# Reshaping a minibinder against DNA polymerase III subunit beta

The target is DNA polymerase III subunit beta from Desulfitobacterium, possibly a single domain of it: MKHEAAINEYKERLSHKLGDNLIVAKLFGSVARGTDTPESDIDILVLLEDVDERTRDEIVEATVDVNVEHDVVICPVVMTATEYKFPLFQETSFYQAIEREGIVL

The starting design is a 78-residue minibinder: MSDKERLKRVYRKLYRKARKIMKRIADGDDPDDILDDIDDILDAMRDIPDHDRSKIVRVFFRFFRFYLLYLFLRKLQQ

Here is the predicted structure of the unmutated complex.
């Protein structure tokens, strides 16, 4: 299945580029629920200790490489642990989906 | 340069430009400058096949929606 190979490669690229800065990556959305179609986006939370422009660029590089090589649409949601705890973010559908159905990669 | 490497370069350019646009919106920059950045995105997509263009648009729509929400929430937390 295309999604498994793409997701595994993305995890490997993130782990390599980010090291200890990567707290966790979680799959969520229709792929995590098992209700995905071939046209579904692959939603992935990328939770970090810290985010700067270099870190954002490294995530873009990994995302672009996998999306093009595997012909998929990975959509990363990049947050720090501090931002993930913001009360207003915890009211969003992003937070609720991740907490309900997120799969640790 | 292969077709895939060309496509990767376009994706990278579009991601970086989109991030710049969102920051300019959050900073209250001149709308004309923001429209110029959007035109640059449209120009970069001109030579891309329809299949790849559709996927780029999907990524962009998801990126804009989340990043707008994120920037808005951050300002409210000031």
């Amino acid at each position: 299945m295309k999604h498994e190979a793409a997701i595994n490669e993305y995890k490997e690229r993130l782990s390599h580029k980010l090291g200890d800065n990567l707290i966790v990556a979680k799959l969520f959305g229709s792929v995590a629920r098992g209700t995905d179609t071939p046209e579904s986006d692959i939603d992935i939370l990328v939770l970090l200790e810290d985010v700067d422009e270099r870190t954002r660029d490294e995530i873009v590089e990994a995302t672009v490489d996998v999306n093009v090589e595997h012909d998929v649409v990975i959509c990363p949601v990049v947050m720090t642990a501090t931002e993930y705890k913001f009360p207003l973010f915890q009211e969003t559908s992003f937070y609720q989906a991740i907490e309900r159905e997120g799969i640790v990669l | 340069m292969s077709d895939k490497e060309r496509l990767k370069r376009v994706y990278r350019k579009l991601y970086r430009k989109a991030r710049k646009i969102m920051k300019r919106i959050a900073d209250g920059d001149d709308p004309d400058d923001i429209l110029d950045d959007i035109d640059d995105i449209l120009d970069a997509m001109r030579d891309i096949p329809d299949h790849d263009r559709s996927k780029i648009v999907r990524v962009f729509f998801r990126f804009f929606r989340f990043y707008l929400l994120y920037l808005f929430l951050r300002k409210l937390q000031q």

Binder helix 1 lies along a target helix bearing Val60, Val64, Val68 and several acidic residues. Binder helix 3 runs from target Asp71, past Asp41 and Asp43, to a hydrophobic patch around target Phe86, Leu88, Phe89 and Phe94.

All structures and binding outcomes here come from computation, not experiment. Each mutant is built on and compared with the reference, the best design so far. Mutations are always in the binder.

## The acidic helix and neighboring strands

What do Lys8→Arg, Tyr15→Ile and Arg19→Met do? Lys8 forms salt bridges with target Asp65 and Glu69, Tyr15 covers target Val60 and Val64, and Arg19 pairs with target Glu53 and Asp57.

The mutant is predicted to be harmful. It cannot be placed reliably, so its contacts are unknown. Losing Arg19's charge or Tyr15's ring could be responsible.

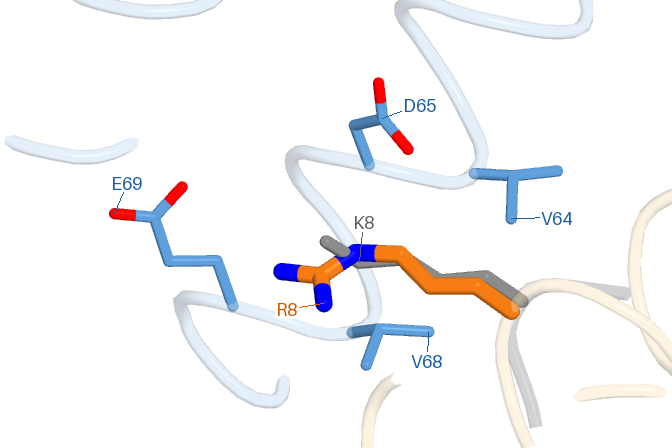
Lys8→Arg beside target Val64, Asp65, Val68 and Glu69, with the old side chain gray, the new one orange and target residues blue. In every panel, a dashed line is a polar contact in that particular model; the text goes by what most predictions agree on, which may be fewer bonds.

Does Val59→Ile matter, given that valine only grazes target Asn67 and Val73?

It is predicted to be harmless but no gain, and is not kept. Isoleucine reaches target Val73 while binder Arg58 loses that contact, apparently an even trade.

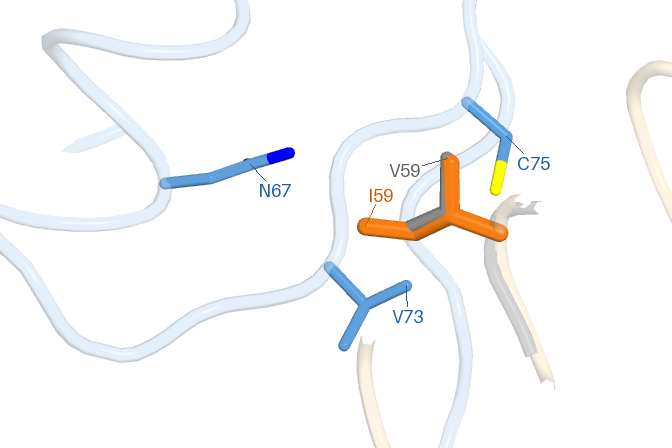
Val59→Ile with target Asn67, Val73 and Cys75.

## Helix 3 and the hydrophobic patch

How do Ile56→Phe, Tyr67→Arg and Arg74→Lys fare? Tyr67 brushes target Arg56, and the other two have no lasting contact.

Together they are predicted to be helpful and become the reference. Arg67 bonds to the target's Val78 backbone and Glu83, and Lys74 meets target Phe86. Binder Phe66 and Tyr70 gain aromatic contacts, though Tyr70 loses a hydrogen bond. Fuller coverage of the patch may explain the gain.

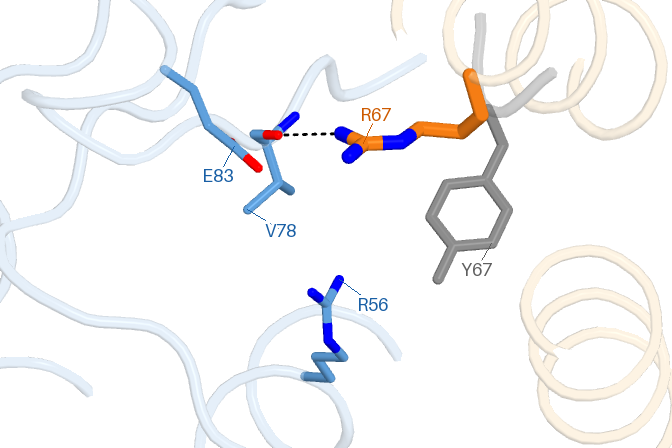
Tyr67→Arg with target Arg56, Val78 and Glu83.

What follows from Arg62→Val, where arginine touches target Cys75 and bridges to target Asp41 and Asp43?

The prediction is harmless, and the reference stands. Valine keeps only the Cys75 contact, suggesting that these salt bridges add little, perhaps because water solvates the charges equally well.

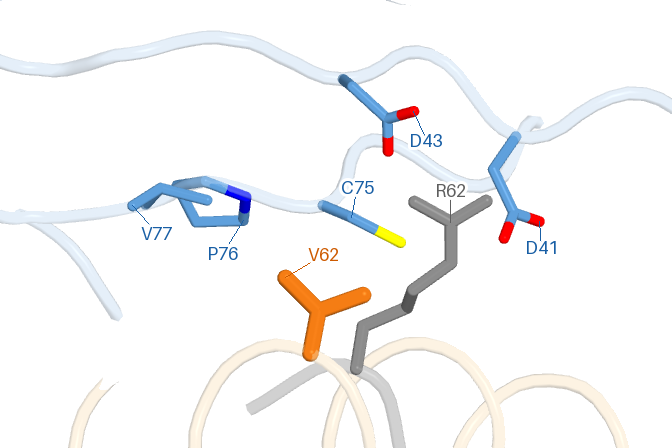
Arg62→Val with target Asp41, Asp43, Cys75, Pro76 and Val77.

What about Arg67→Gly with Leu73→Phe? Arg67 holds target Val78 and Glu83, while Leu73 rests against target Leu88 and Phe89.

This pair is predicted to be harmful. Phe73 adds target Phe86, but Gly67 touches nothing, and binder Phe66 and Tyr70 both lose target Met79. Glycine may loosen the helix, or the larger ring may displace it.

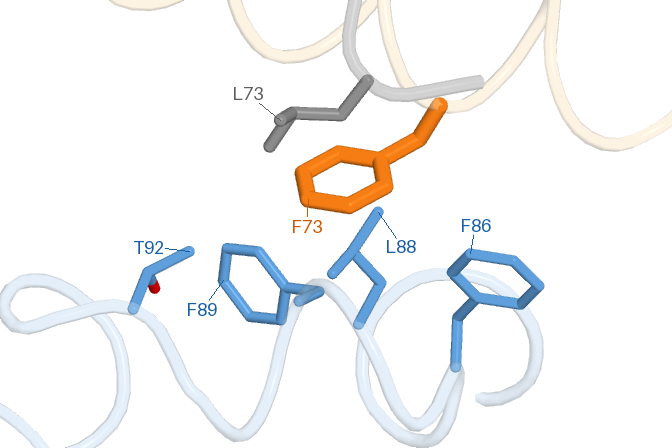
Leu73→Phe with target Phe86, Leu88, Phe89 and Thr92, the old binder overlaid on the new pose.

Does Phe63→Tyr change anything, when Phe63 has no lasting target contact?

It is predicted to be helpful and is carried forward. Tyr63 makes no lasting contact either. Binder His51 and Leu69 settle against target Asp71 and Thr92, respectively, while Arg67 loses its salt bridge. These shifts do not clearly explain the gain.

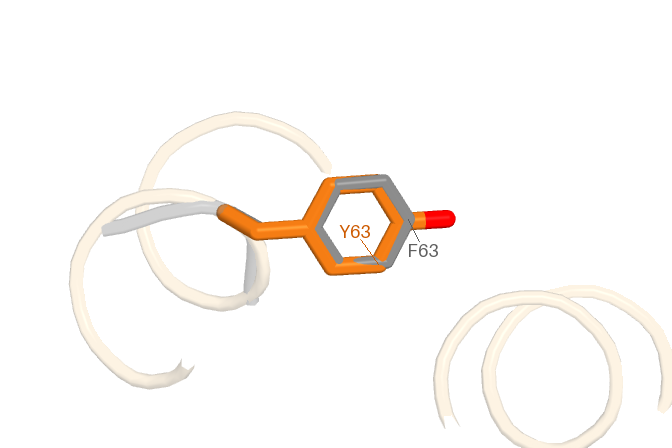
Phe63→Tyr, with no target residue near enough to draw.

## Both contact helices

What happens with Lys4→Ile, Tyr11→Pro, Leu69→Ile and Lys74→Ser? The old residues meet, in order, target Val68 and Glu69, Val64 and Val68, Thr92 and Phe94, and Phe86.

The set is predicted to be very harmful, leaving no trustworthy bound structure. Proline inside helix 1 is a likely culprit because it interrupts backbone hydrogen bonding, though it is not tested alone.

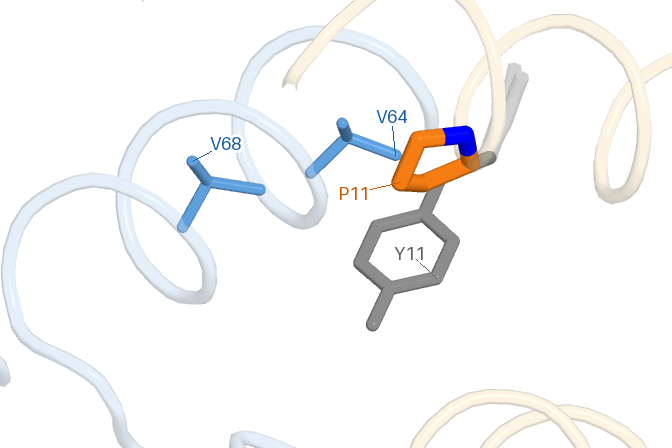
Tyr11→Pro with target Val64 and Val68.

How do Glu5→Arg, Leu7→Asn, Phe66→Ala and Leu76→Met turn out? Glu5 sits near the like-charged target Glu69, Leu7 touches target Val68, and Leu76 skims target Leu88. Phe66 spans target Val77, Met79, Phe89 and Phe94.

Very harmful is the prediction, and the binding position becomes uncertain. Stripping nonpolar surface from positions 7 and 66 probably outweighs any relief of charge repulsion.

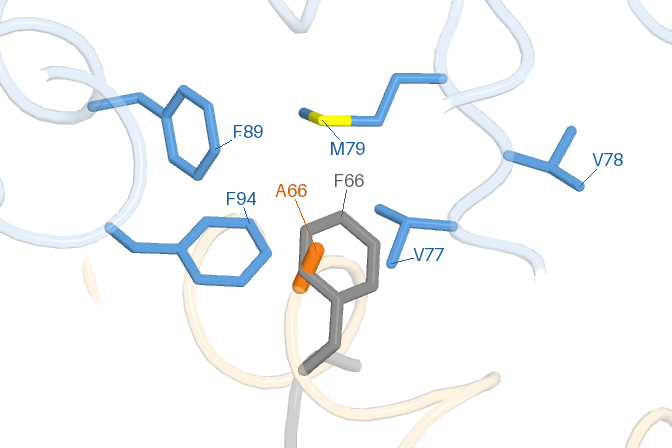
Phe66→Ala with target Val77, Val78, Met79, Phe89 and Phe94.

What comes of Arg58→Ala, Arg62→Lys, Leu73→Tyr and Gln77→Phe? Arg58 engages target Glu39, Asp41 and Val73, and Arg62 pairs with target Asp41 and Asp43. Leu73 meets target Leu88 and Phe89, and Gln77 meets target Phe86.

This mutant is predicted to be very harmful. Lys62 keeps both salt bridges and Phe77 finds target Leu88, but Ala58 loses its grip and Tyr73 leaves the patch. Binder His51 also releases target Asp71, so helix 3 seems weakened at both ends.

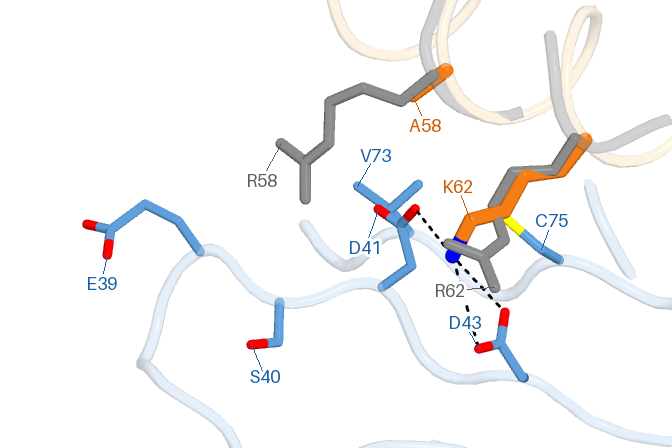
Arg62→Lys and Arg58→Ala with target Glu39, Ser40, Asp41, Asp43, Val73 and Cys75.

What is the effect of Tyr70→Met with Leu73→Ile? Tyr70 covers target Met79, Glu83, Phe86 and Phe89, and Leu73 contacts target Leu88 and Phe89.

The pair is predicted to be helpful and gives a new reference. Met70 keeps all of tyrosine's partners, and Ile73 adds target Phe86. Binder Lys74 gains a salt bridge with target Glu83 and Leu76 reaches target Leu88, although Phe66 loses target Phe89. Aliphatic side chains may nest more closely among the target's rings.

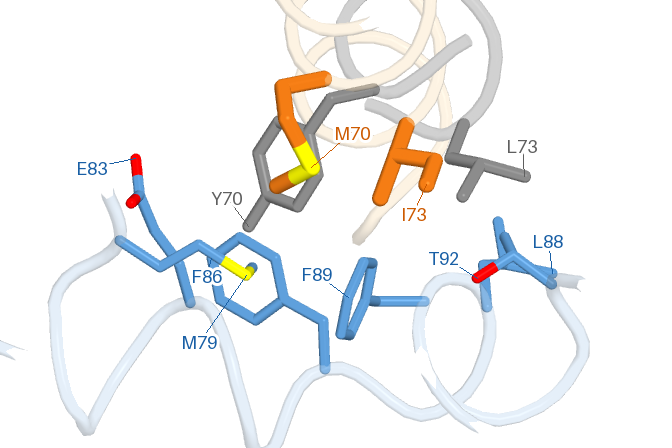
Tyr70→Met and Leu73→Ile with target Met79, Glu83, Phe86, Leu88, Phe89 and Thr92.

How does the binder take Lys4→Met, Leu7→Phe, Tyr15→Val and Leu69→Val? Lys4 and Leu7 touch target Val68, with Lys4 also bridging to target Glu69. Tyr15 covers target Val60 and Val64, and Leu69 meets target Thr92 and Phe94.

The combination is predicted to be very harmful. Phe7 holds its contact, but Met4 loses the salt bridge, Val15 loses target Val64, and Val69 loses target Phe94. The valines are probably too short.

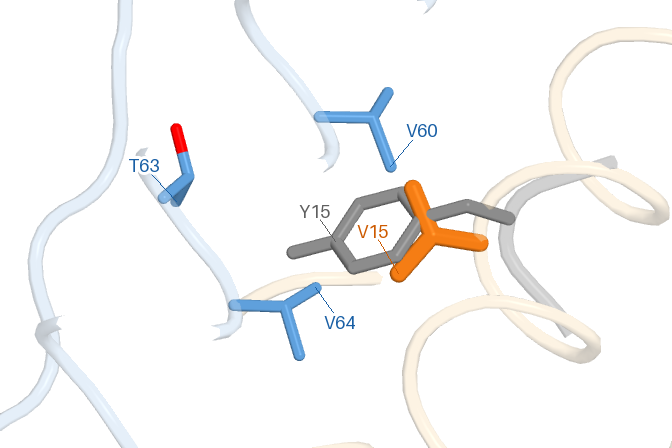
Tyr15→Val with target Val60, Thr63 and Val64.

Where do Lys17→His, Arg19→Asn and Ile73→Leu lead? Lys17 has no lasting partner, Arg19 pairs with target Glu53 and Asp57, and Ile73 meets target Phe86, Leu88 and Phe89.

They are predicted to be very harmful. Asn19 loses both salt bridges, and Leu73 gives up target Phe86. Since earlier references carry Leu73, the missing charge is the stronger suspect.

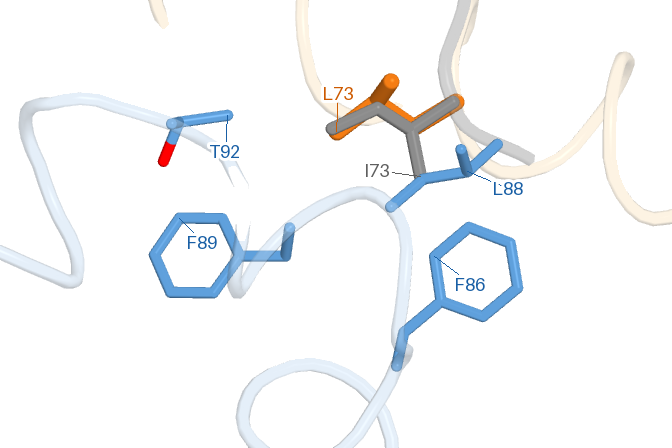
Ile73→Leu with target Phe86, Leu88, Phe89 and Thr92.

What do Tyr11→Leu, Asp37→His and Val59→Ile bring? Tyr11 covers target Val64 and Val68, Asp37 lies off the interface, and Val59 skims the target around Val73.

The mutant is predicted to be harmless, and the reference stays. Leu11 keeps only target Val64. Ile59 gains target Val73 and Cys75, while binder Lys55 and Arg58 lose hydrogen bonds to the target backbone. Gains and losses seem to cancel.

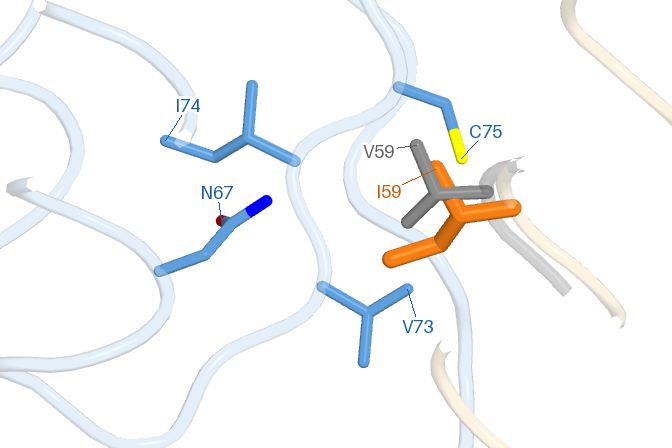
Val59→Ile with target Asn67, Val73, Ile74 and Cys75.

What results from Tyr11→Met, Arg65→Trp, Arg67→Met and Ile73→Pro? Tyr11 meets target Val64 and Val68, Arg65 grazes target Phe94, Arg67 lies near target Arg56, and Ile73 contacts target Phe86, Leu88 and Phe89.

The prediction is harmful. Met11 keeps only target Val64, Trp65 finds no partner, and Pro73 retains only target Phe86. Proline probably distorts helix 3 where it meets the patch.

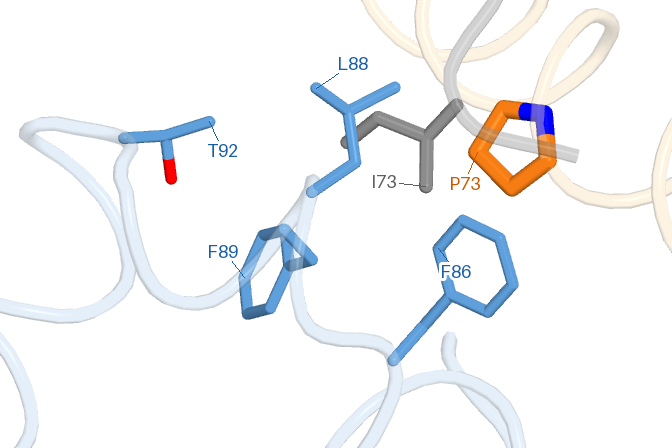
Ile73→Pro with target Phe86, Leu88, Phe89 and Thr92.

What does Val59→Ile do alone in this reference, where valine lightly touches target Asn67, Val73, Ile74 and Cys75?

Again it is predicted to be harmless and is not kept. Isoleucine takes over target Val73 from binder Arg58, apparently without net benefit.

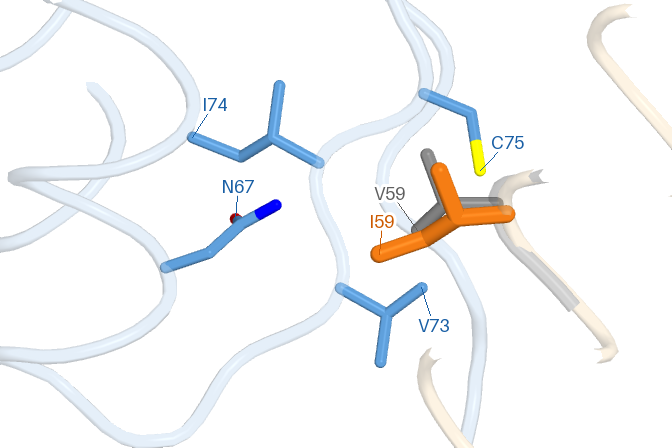
Val59→Ile beside target Asn67, Val73, Ile74 and Cys75.

How do Tyr11→Leu, Tyr15→Phe, Met22→Ala and Leu42→Lys perform? Both tyrosines touch target Val64, with Tyr11 also reaching target Val68 and Tyr15 target Val60. Met22 and Leu42 have no lasting target contact.

These mutations are predicted to be helpful and are adopted. Leu11 keeps target Val64, and Phe15 keeps both valines. Binder Arg12 gains target Val60 but loses its salt bridge with target Glu61. A less polar face may suit the valines, though the two mutations outside the interface could contribute.

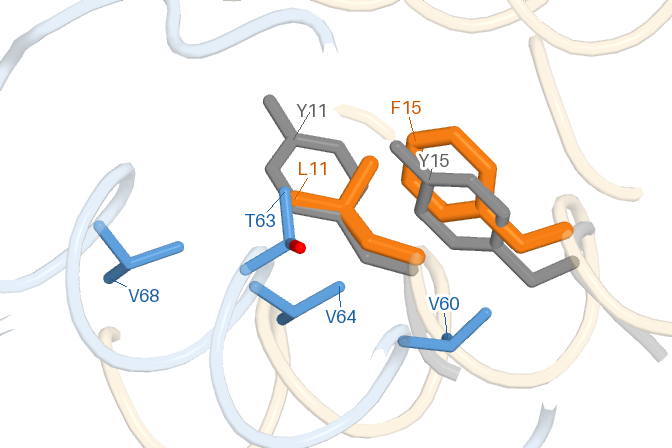
Tyr15→Phe and Tyr11→Leu with target Val60, Thr63, Val64 and Val68.

## The whole interface

That mutant is the best overall, with a confidently modelled interface and a large predicted improvement over the start: MSDKERLKRVLRKLFRKARKIAKRIADGDDPDDILDDIDDIKDAMRDIPDHDRSKFVRVFFRYFRFRLLMLFIKKLQQ

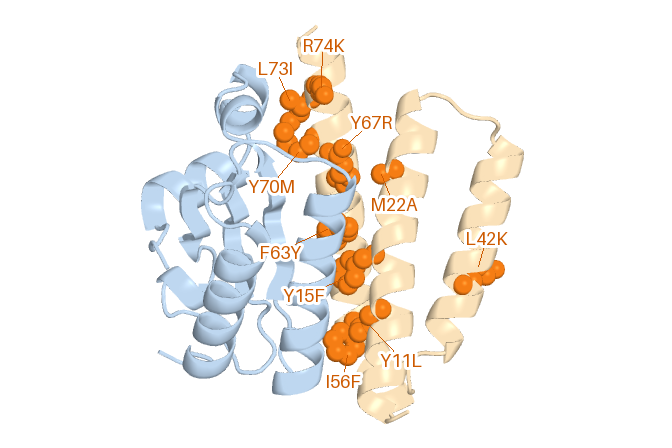
The final complex, with the target pale blue, the binder pale orange and changed side chains as orange spheres.

On helix 1, the predictions favor nonpolar cover for the target's valines from Leu7, Leu11 and a ring at position 15. They also favor positive side chains at positions 4, 8, 12 and 19, facing the target's acidic residues.

On helix 3, they favor Phe66, Leu69, Met70 and Ile73 against the hydrophobic patch, Arg58 near target Asp41, and tyrosine at position 63. Position 59 tolerates valine or isoleucine, and position 62 can do without its charge.

Avoid proline or glycine within the contact helices, small side chains at positions 15, 66 and 69, aromatics at 73, and a neutral residue at 19. Each of these warnings rests on mutants with several mutations, so the blame is inferred.